The surface covered by the nanobody lay on prophage pi2 protein 07 from Sporolactobacillus, where helices bearing charged and polar side chains and a tyrosine met a loop of mixed aromatic, acidic and polar character. All structures were computed, and every verdict on binding came from a prediction of the interface, not a measurement.

Target sequence: MENVQIILNEKFLQAEVQKLIRAEMVWWHMDDLRAKTGKSQNWLKDNILYQPRFRKELETFTHFPESQGDKWCFIADKMEQFLKLHFRDIFVQEECKVRRLG

Starting nanobody: QVQLVESGGGLVQAGGSLRLSCAASGSIRYPIAEGWYRQAPGKQRELVATISMFGRIKYADSVKGRFTISRDNAKNTVYLQMNSLKPEDTAVYYCRHLLDYGDDWLTYWGQGTQVTVSS

A model of the two together, with the target as the first chain:
Amino acid sequence: MENVQIILNEKFLQAEVQKLIRAEMVWWHMDDLRAKTGKSQNWLKDNILYQPRFRKELETFTHFPESQGDKWCFIADKMEQFLKLHFRDIFVQEECKVRRLG
Amino acid sequence: QVQLVESGGGLVQAGGSLRLSCAASGSIRYPIAEGWYRQAPGKQRELVATISMFGRIKYADSVKGRFTISRDNAKNTVYLQMNSLKPEDTAVYYCRHLLDYGDDWLTYWGQGTQVTVSS
Repeated sequence: MENVQIILNEKFLQAEVQKLIRAEMVWWHMDDLRAKTGKSQNWLKDNILYQPRFRKELETFTHFPESQGDKWCFIADKMEQFLKLHFRDIFVQEECKVRRLG
Repeated sequence: QVQLVESGGGLVQAGGSLRLSCAASGSIRYPIAEGWYRQAPGKQRELVATISMFGRIKYADSVKGRFTISRDNAKNTVYLQMNSLKPEDTAVYYCRHLLDYGDDWLTYWGQGTQVTVSS
């Protein structure tokens, strides 16, 4: 057994408890999706959430915010399945680019 | 910054048609919702038509079947085709865009274009 401190750090324990809680959640918000993927909000928008090719599938389990104060919401197990199914497509497809005027 | 330029308003006889355009320019990121609102003298501004990022369209009941909203993403332009116009459609028509810039959503309005329908 590796030498582990006899007294566990409270911050470490809180982080591990938060991981377990997130694993049992039915709905995720943006922060949960960021924690599960290790990606920033903008990366997720650019490469997944606002990608037209994923739109119809995402709409079946994602609430897209449409007004100020509205928040992203995902059905957790469906988003997890989506990420696993589309992993290759997400990383080998063209980058999501900010649309430009002019 | 985003600038909205409206065009296509004017004077038209009842039963006639007009097509409004709203061209957006500047630093656009993700247009969440785009639409048209109108305000008649002495009345509150009211929704006429909206189109969401995913193409969901809503119309005010008073214009259903007569007005059509559409979008040309290549030109960053939203249109309102107004057919079978009635004097009750007389108003200043405003274009509205709601844009996602990551941390904040920003709302932009055009200056408005007058539509006058004579009987």

Residues were numbered sequentially along each chain, not by an antibody scheme. Each variant was built on the template, the best design up to that point.

## Variant 1: CDR3

With D100L and W105L, the binder scored below the starting design, which remained the template. Neither could be placed reliably on the target, so no contact explained the drop.

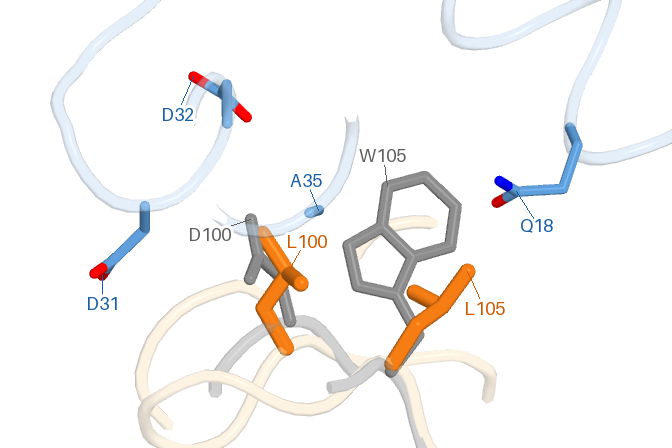
W105L and D100L near target Q18, D31, D32 and A35, with the old binder laid onto the new pose, old side chains in gray, new ones in orange and target residues in blue. These views use one predicted model apiece and draw its polar contacts as dashes; only those that persist from model to model count as bonds in the text.

## Variant 2: CDR1 and CDR3

I28Q and L98D were computed to be roughly neutral and were not kept. Exchanging two hydrophobic side chains for polar ones left the binding mode as uncertain as before.

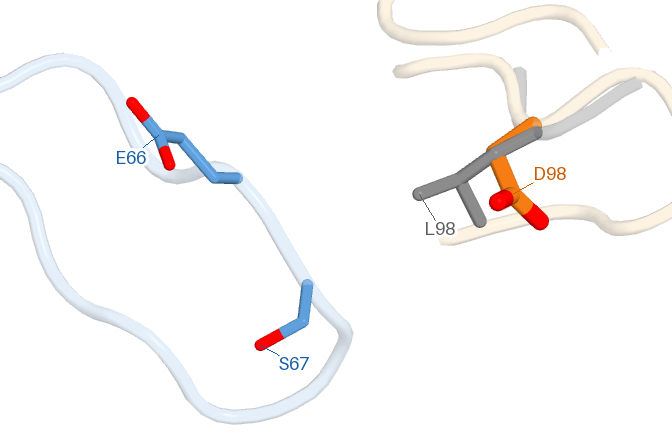
L98D beside target E66 and S67.

## Variant 3: CDR1 and CDR2

The variant carrying G26R, I28V, F54W and R56S scored about level with the template. It still had no dependable position on the target, and the starting sequence stayed.

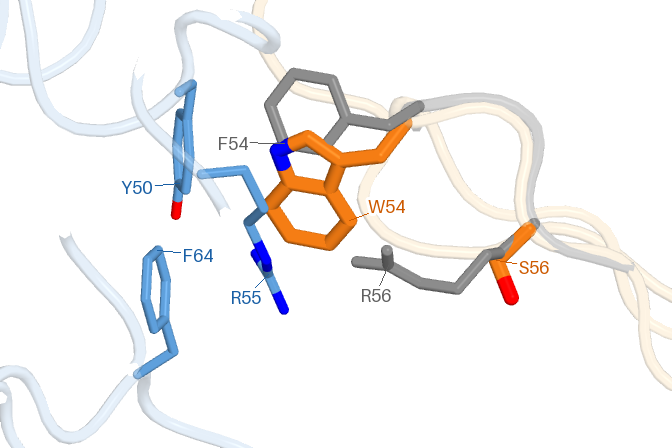
F54W and R56S near target Y50, R55 and F64, with the old binder laid onto the new pose.

## Variant 4: CDR1 and CDR3

Together, I32V, L98N and W105I scored far above the template, and all were carried forward. A defined pose emerged. Binder V32 rested against target Y50 and E66, binder N98 hydrogen-bonded to the backbone of target E66, and binder I105 lay along target P65, E66 and S67.

Unlike leucine, asparagine has a side chain that can pair with exposed backbone, and the two smaller hydrophobic residues may have let the target loop come closer. The gain could not be assigned to any one substitution.

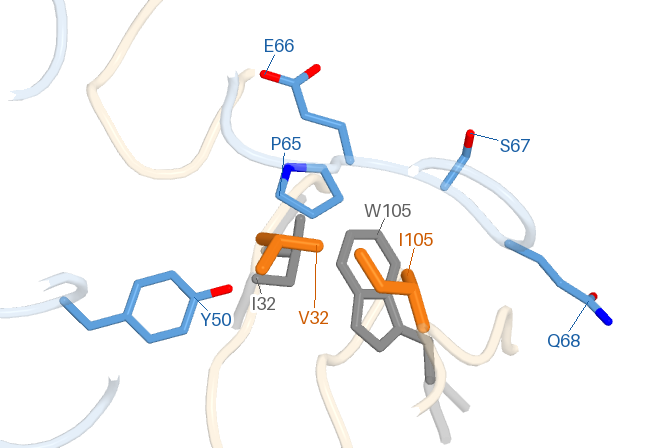
W105I and I32V with target Y50 and P65 through Q68.

## Variant 5: CDR2

S52N with I57T was computed to be favorable, and the pair entered the template. Binder S52 had only grazed target E66, whereas the longer N52 pressed against it and formed a hydrogen bond, as suits an amide facing a carboxylate. Binder position 57 made no lasting contact before or after. Nearby, binder M53 gained contact with target F64, and binder R56 formed a salt bridge with target E59. The contacts pointed to N52, although an indirect effect of T57 remained possible.

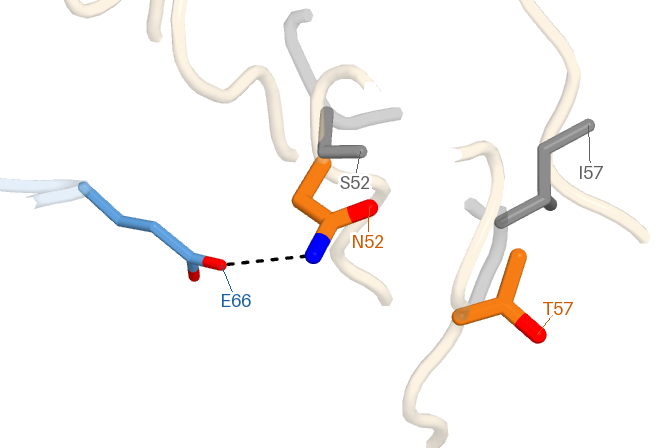
S52N and I57T with target E66.

## Variant 6: CDR2 and CDR3

N52S and N98D scored far below the template and were discarded. Both positions lost their hydrogen bonds to target E66 and scarcely reached it. Serine was probably too short, while aspartate lacks asparagine's donor group and would bring negative charge toward a glutamate.

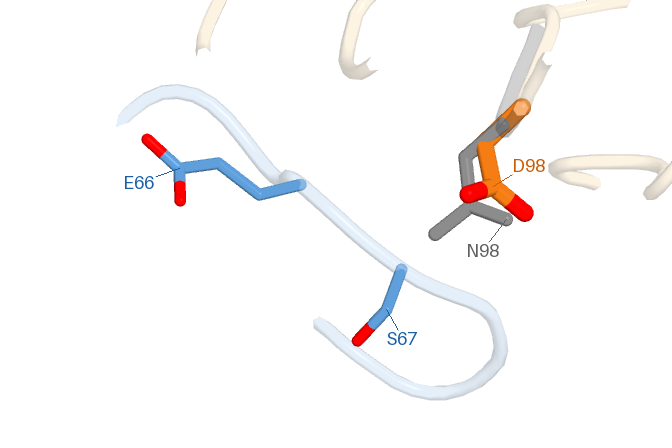
N98D beside target E66 and S67.

## Variant 7: CDR1 and CDR3

Pairing V32L with G102F was computed to be strongly unfavorable, so the template stood. Binder L32 retained target Y50 but lost E66. The backbone at binder position 102, previously hydrogen-bonded to target Q41 and K45, held only K45. Larger side chains may have disturbed a close fit, and new contacts, including a hydrogen bond from binder D103 to target N42, did not compensate.

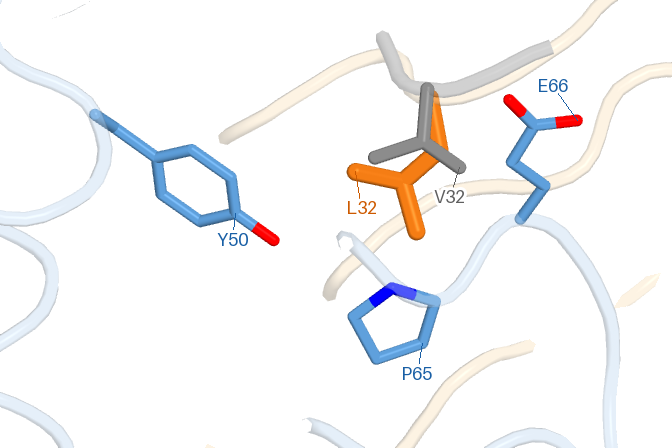
V32L with target Y50, P65 and E66.

## Variant 8: CDR2 and CDR3

M53Q, D100E and G102Q scored below the template and were dropped. The polar Q53 lost target F64, and the backbone of binder Q102 lost its bond to target Q41. Binder E100 preserved the salt bridge to target K45 and the hydrogen bond to target Y50, but shifted its packing from Y50 to target W72, with which it also hydrogen-bonded. Elsewhere, binder V32 parted from target Y50 and binder F54 from target E59. The losses apparently outweighed new polar links to target K71.

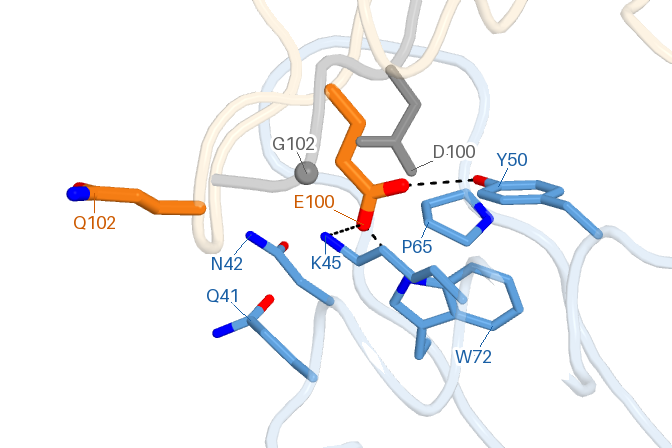
D100E and G102Q among target Q41, K45, Y50 and W72.

## Variant 9: CDR3

For D104S with I105K, the computed effect was strongly unfavorable, and neither was kept. The binder no longer had a reliable pose. Its D104 had merely brushed target Q68, while its I105 had covered target P65 through S67, so placing a charge at 105 was the likelier cause, though it was not tested alone.

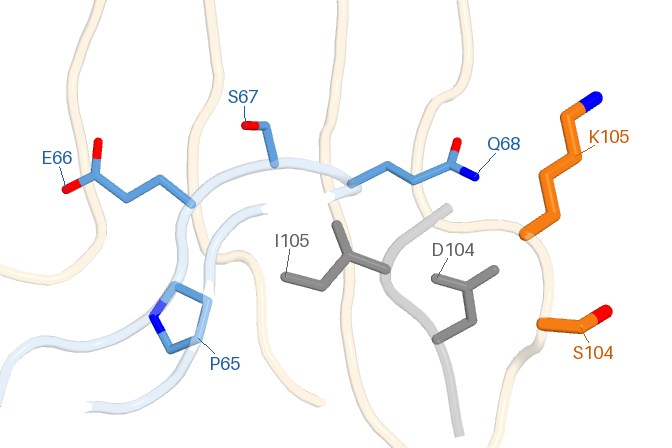
I105K and D104S near target P65 through Q68, with the variant laid onto the template's pose.

## Variant 10: CDR1 and CDR3

A variant with R29S, Y30F and D100N scored far below the template and was set aside. Binder S29 gave up the salt bridge to target D46, and binder F30, lacking a hydroxyl, touched D46 without hydrogen-bonding to it. Binder N100 still hydrogen-bonded to target K45 and Y50 but lost the packing and the salt bridge. Taken together, this suggested that neutral contacts were a poor replacement for charge pairing on this helix.

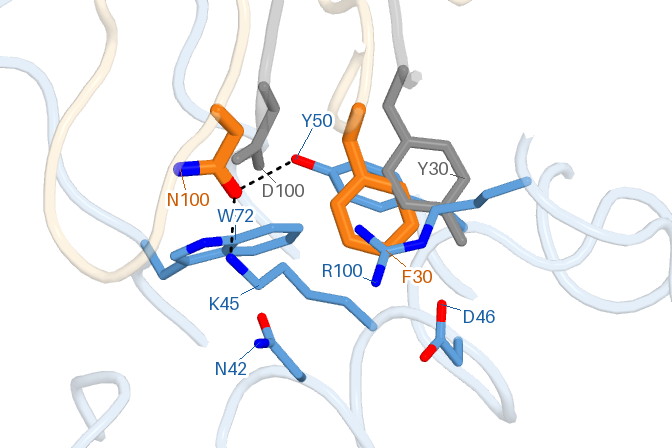
Y30F and D100N with target N42, K45, D46 and Y50.

## Variant 11: CDR1 and CDR2

Y30R and N52Q were computed to be strongly unfavorable, leaving the template unchanged. Local contacts explained little: binder R30 formed a salt bridge with target D46 and stayed against target Y50, and binder Q52 kept the bond to target E66. However, the bridge from binder R56 to target E59 disappeared, perhaps because the longer side chains altered how CDR2 sat.

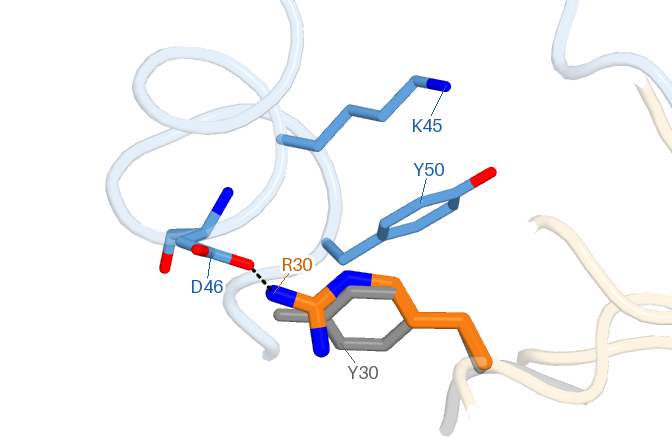
Y30R beside target K45, D46 and Y50.

## Variant 12: all three CDRs

Combining Y30M, M53A, G102Q and I105Y gave a variant that scored far below the template and was not retained. Its placement became uncertain. The replaced residues had engaged both the target's helical side (Q41, K45, D46, Y50) and its loop (F64 through S67), so no single cause could be identified.

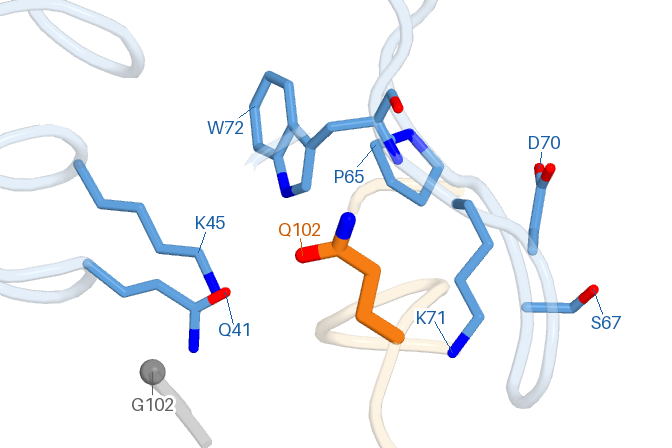
G102Q near target Q41, K45 and W72, with the variant laid onto the template's pose.

## Variant 13: all three CDRs

The set Y30R, N52F, R56W and D103E was computed to be strongly unfavorable and was rejected. No trustworthy pose remained. In the template, binder N52 had hydrogen-bonded to target E66 and binder R56 had paired with target E59. Bulky, uncharged aromatics plausibly suited those glutamates poorly, though the other substitutions may have contributed.

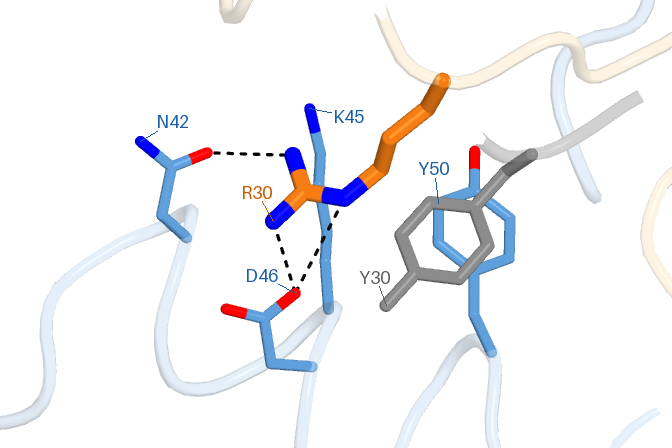
Y30R with target N42, K45, D46 and Y50.

## Variant 14: all three CDRs

With P31I, A33L, M53I and Y101Q, the variant scored above the template and replaced it. Binder L33 leaned on target E66 as alanine had, and binder I53 kept methionine's contacts with target Y50 and F64. Binder positions 31 and 101 still made no persistent contact. Binder R29 gained a hydrogen bond to target N42, while binder N52 lost its packing against target E66 but kept the hydrogen bond. A snugger hydrophobic fit or a CDR1 freed of proline may have helped, but the contacts did not settle this.

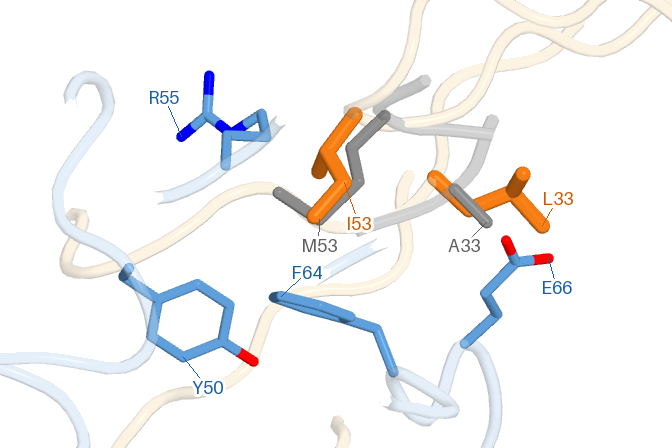
M53I and A33L with target Y50, R55, F64 and E66.

## Variant 15: all three CDRs

Y30K, I53L, G102E and D104K scored far below the new template, and none was adopted. Binder K30 lost the hydrogen bond to target D46 and brought positive charge close to target R55, a likely source of repulsion. Binder E102 lost the backbone bonds to target Q41 and K45, and binder R29 its bond to target N42. Binder L53 kept both aromatic partners and added target R55, making it a less obvious cause.

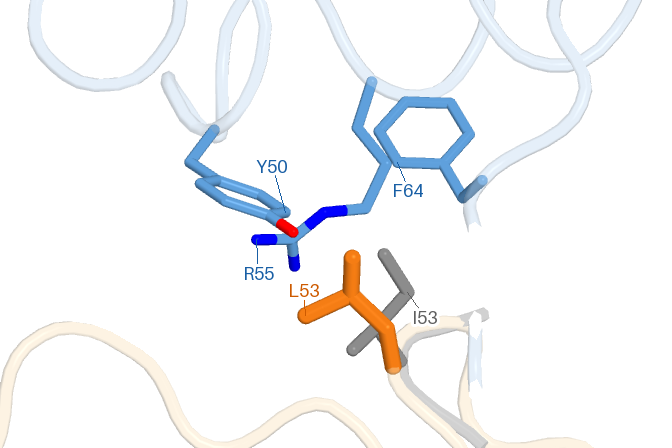
I53L beside target Y50, R55 and F64.

## Variant 16: all three CDRs

Introducing V32L, I53M, G102R and D104L was computed to be strongly unfavorable, and the template was retained. Binder positions 32 and 53 kept their partners, but the pose shifted. Binder R102 lost the backbone bonds and only skimmed target N42. Although binder D103 took up target Q41 and K45, it apparently could not replace the arrangement that glycine had allowed.

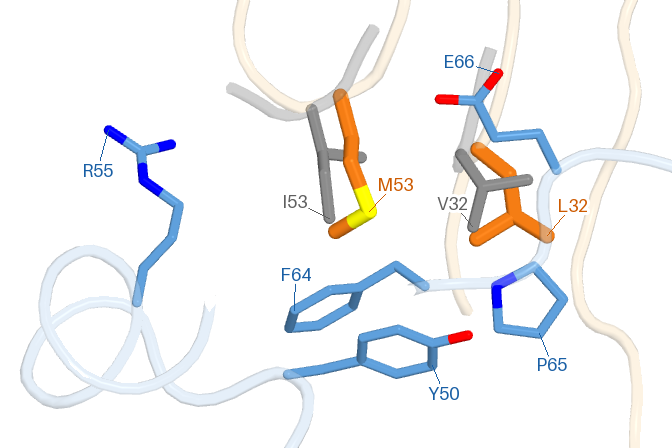
I53M and V32L among target Y50, R55, F64, P65 and E66.

## The final design

Variant 14 was the best overall, carrying P31I, I32V, A33L, S52N, M53I, I57T, L98N, Y101Q and W105I. It scored far above the start, and its interface was predicted with moderate confidence.

Final nanobody: QVQLVESGGGLVQAGGSLRLSCAASGSIRYIVLEGWYRQAPGKQRELVATINIFGRTKYADSVKGRFTISRDNAKNTVYLQMNSLKPEDTAVYYCRHNLDQGDDILTYWGQGTQVTVSS

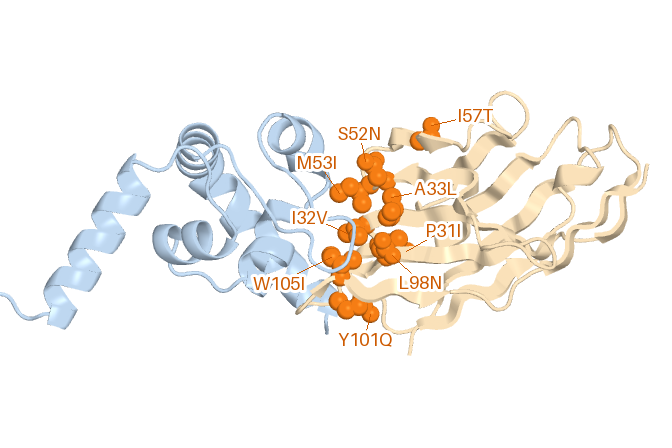
The whole final complex, with the target in pale blue, the binder in pale orange and side chains that differ from the start as orange spheres.

## What the predictions favored

Around the target's E66 loop, the predictions favored asparagines at binder positions 52 and 98 for hydrogen bonding, with aliphatic V32, L33 and I105 for packing. Target Y50 and F64 were matched by a hydrophobic residue at binder position 53, while binder F54 covered target R55, E59 and F64.

On the helices, the favored binder offered complementary charges: R29 for target D46, R56 for target E59 and D100 for target K45. Binder Y30 supplied both a hydrogen bond to target D46 and a ring against target Y50. Only glycine at binder position 102 kept backbone bonds to both target Q41 and K45.

The predictions argued against replacing binder Y30 or G102, enlarging V32, putting charge at 98 or 105, making 53 polar, or removing the salt bridges. Because substitutions always came in groups, each of these preferences remained an inference.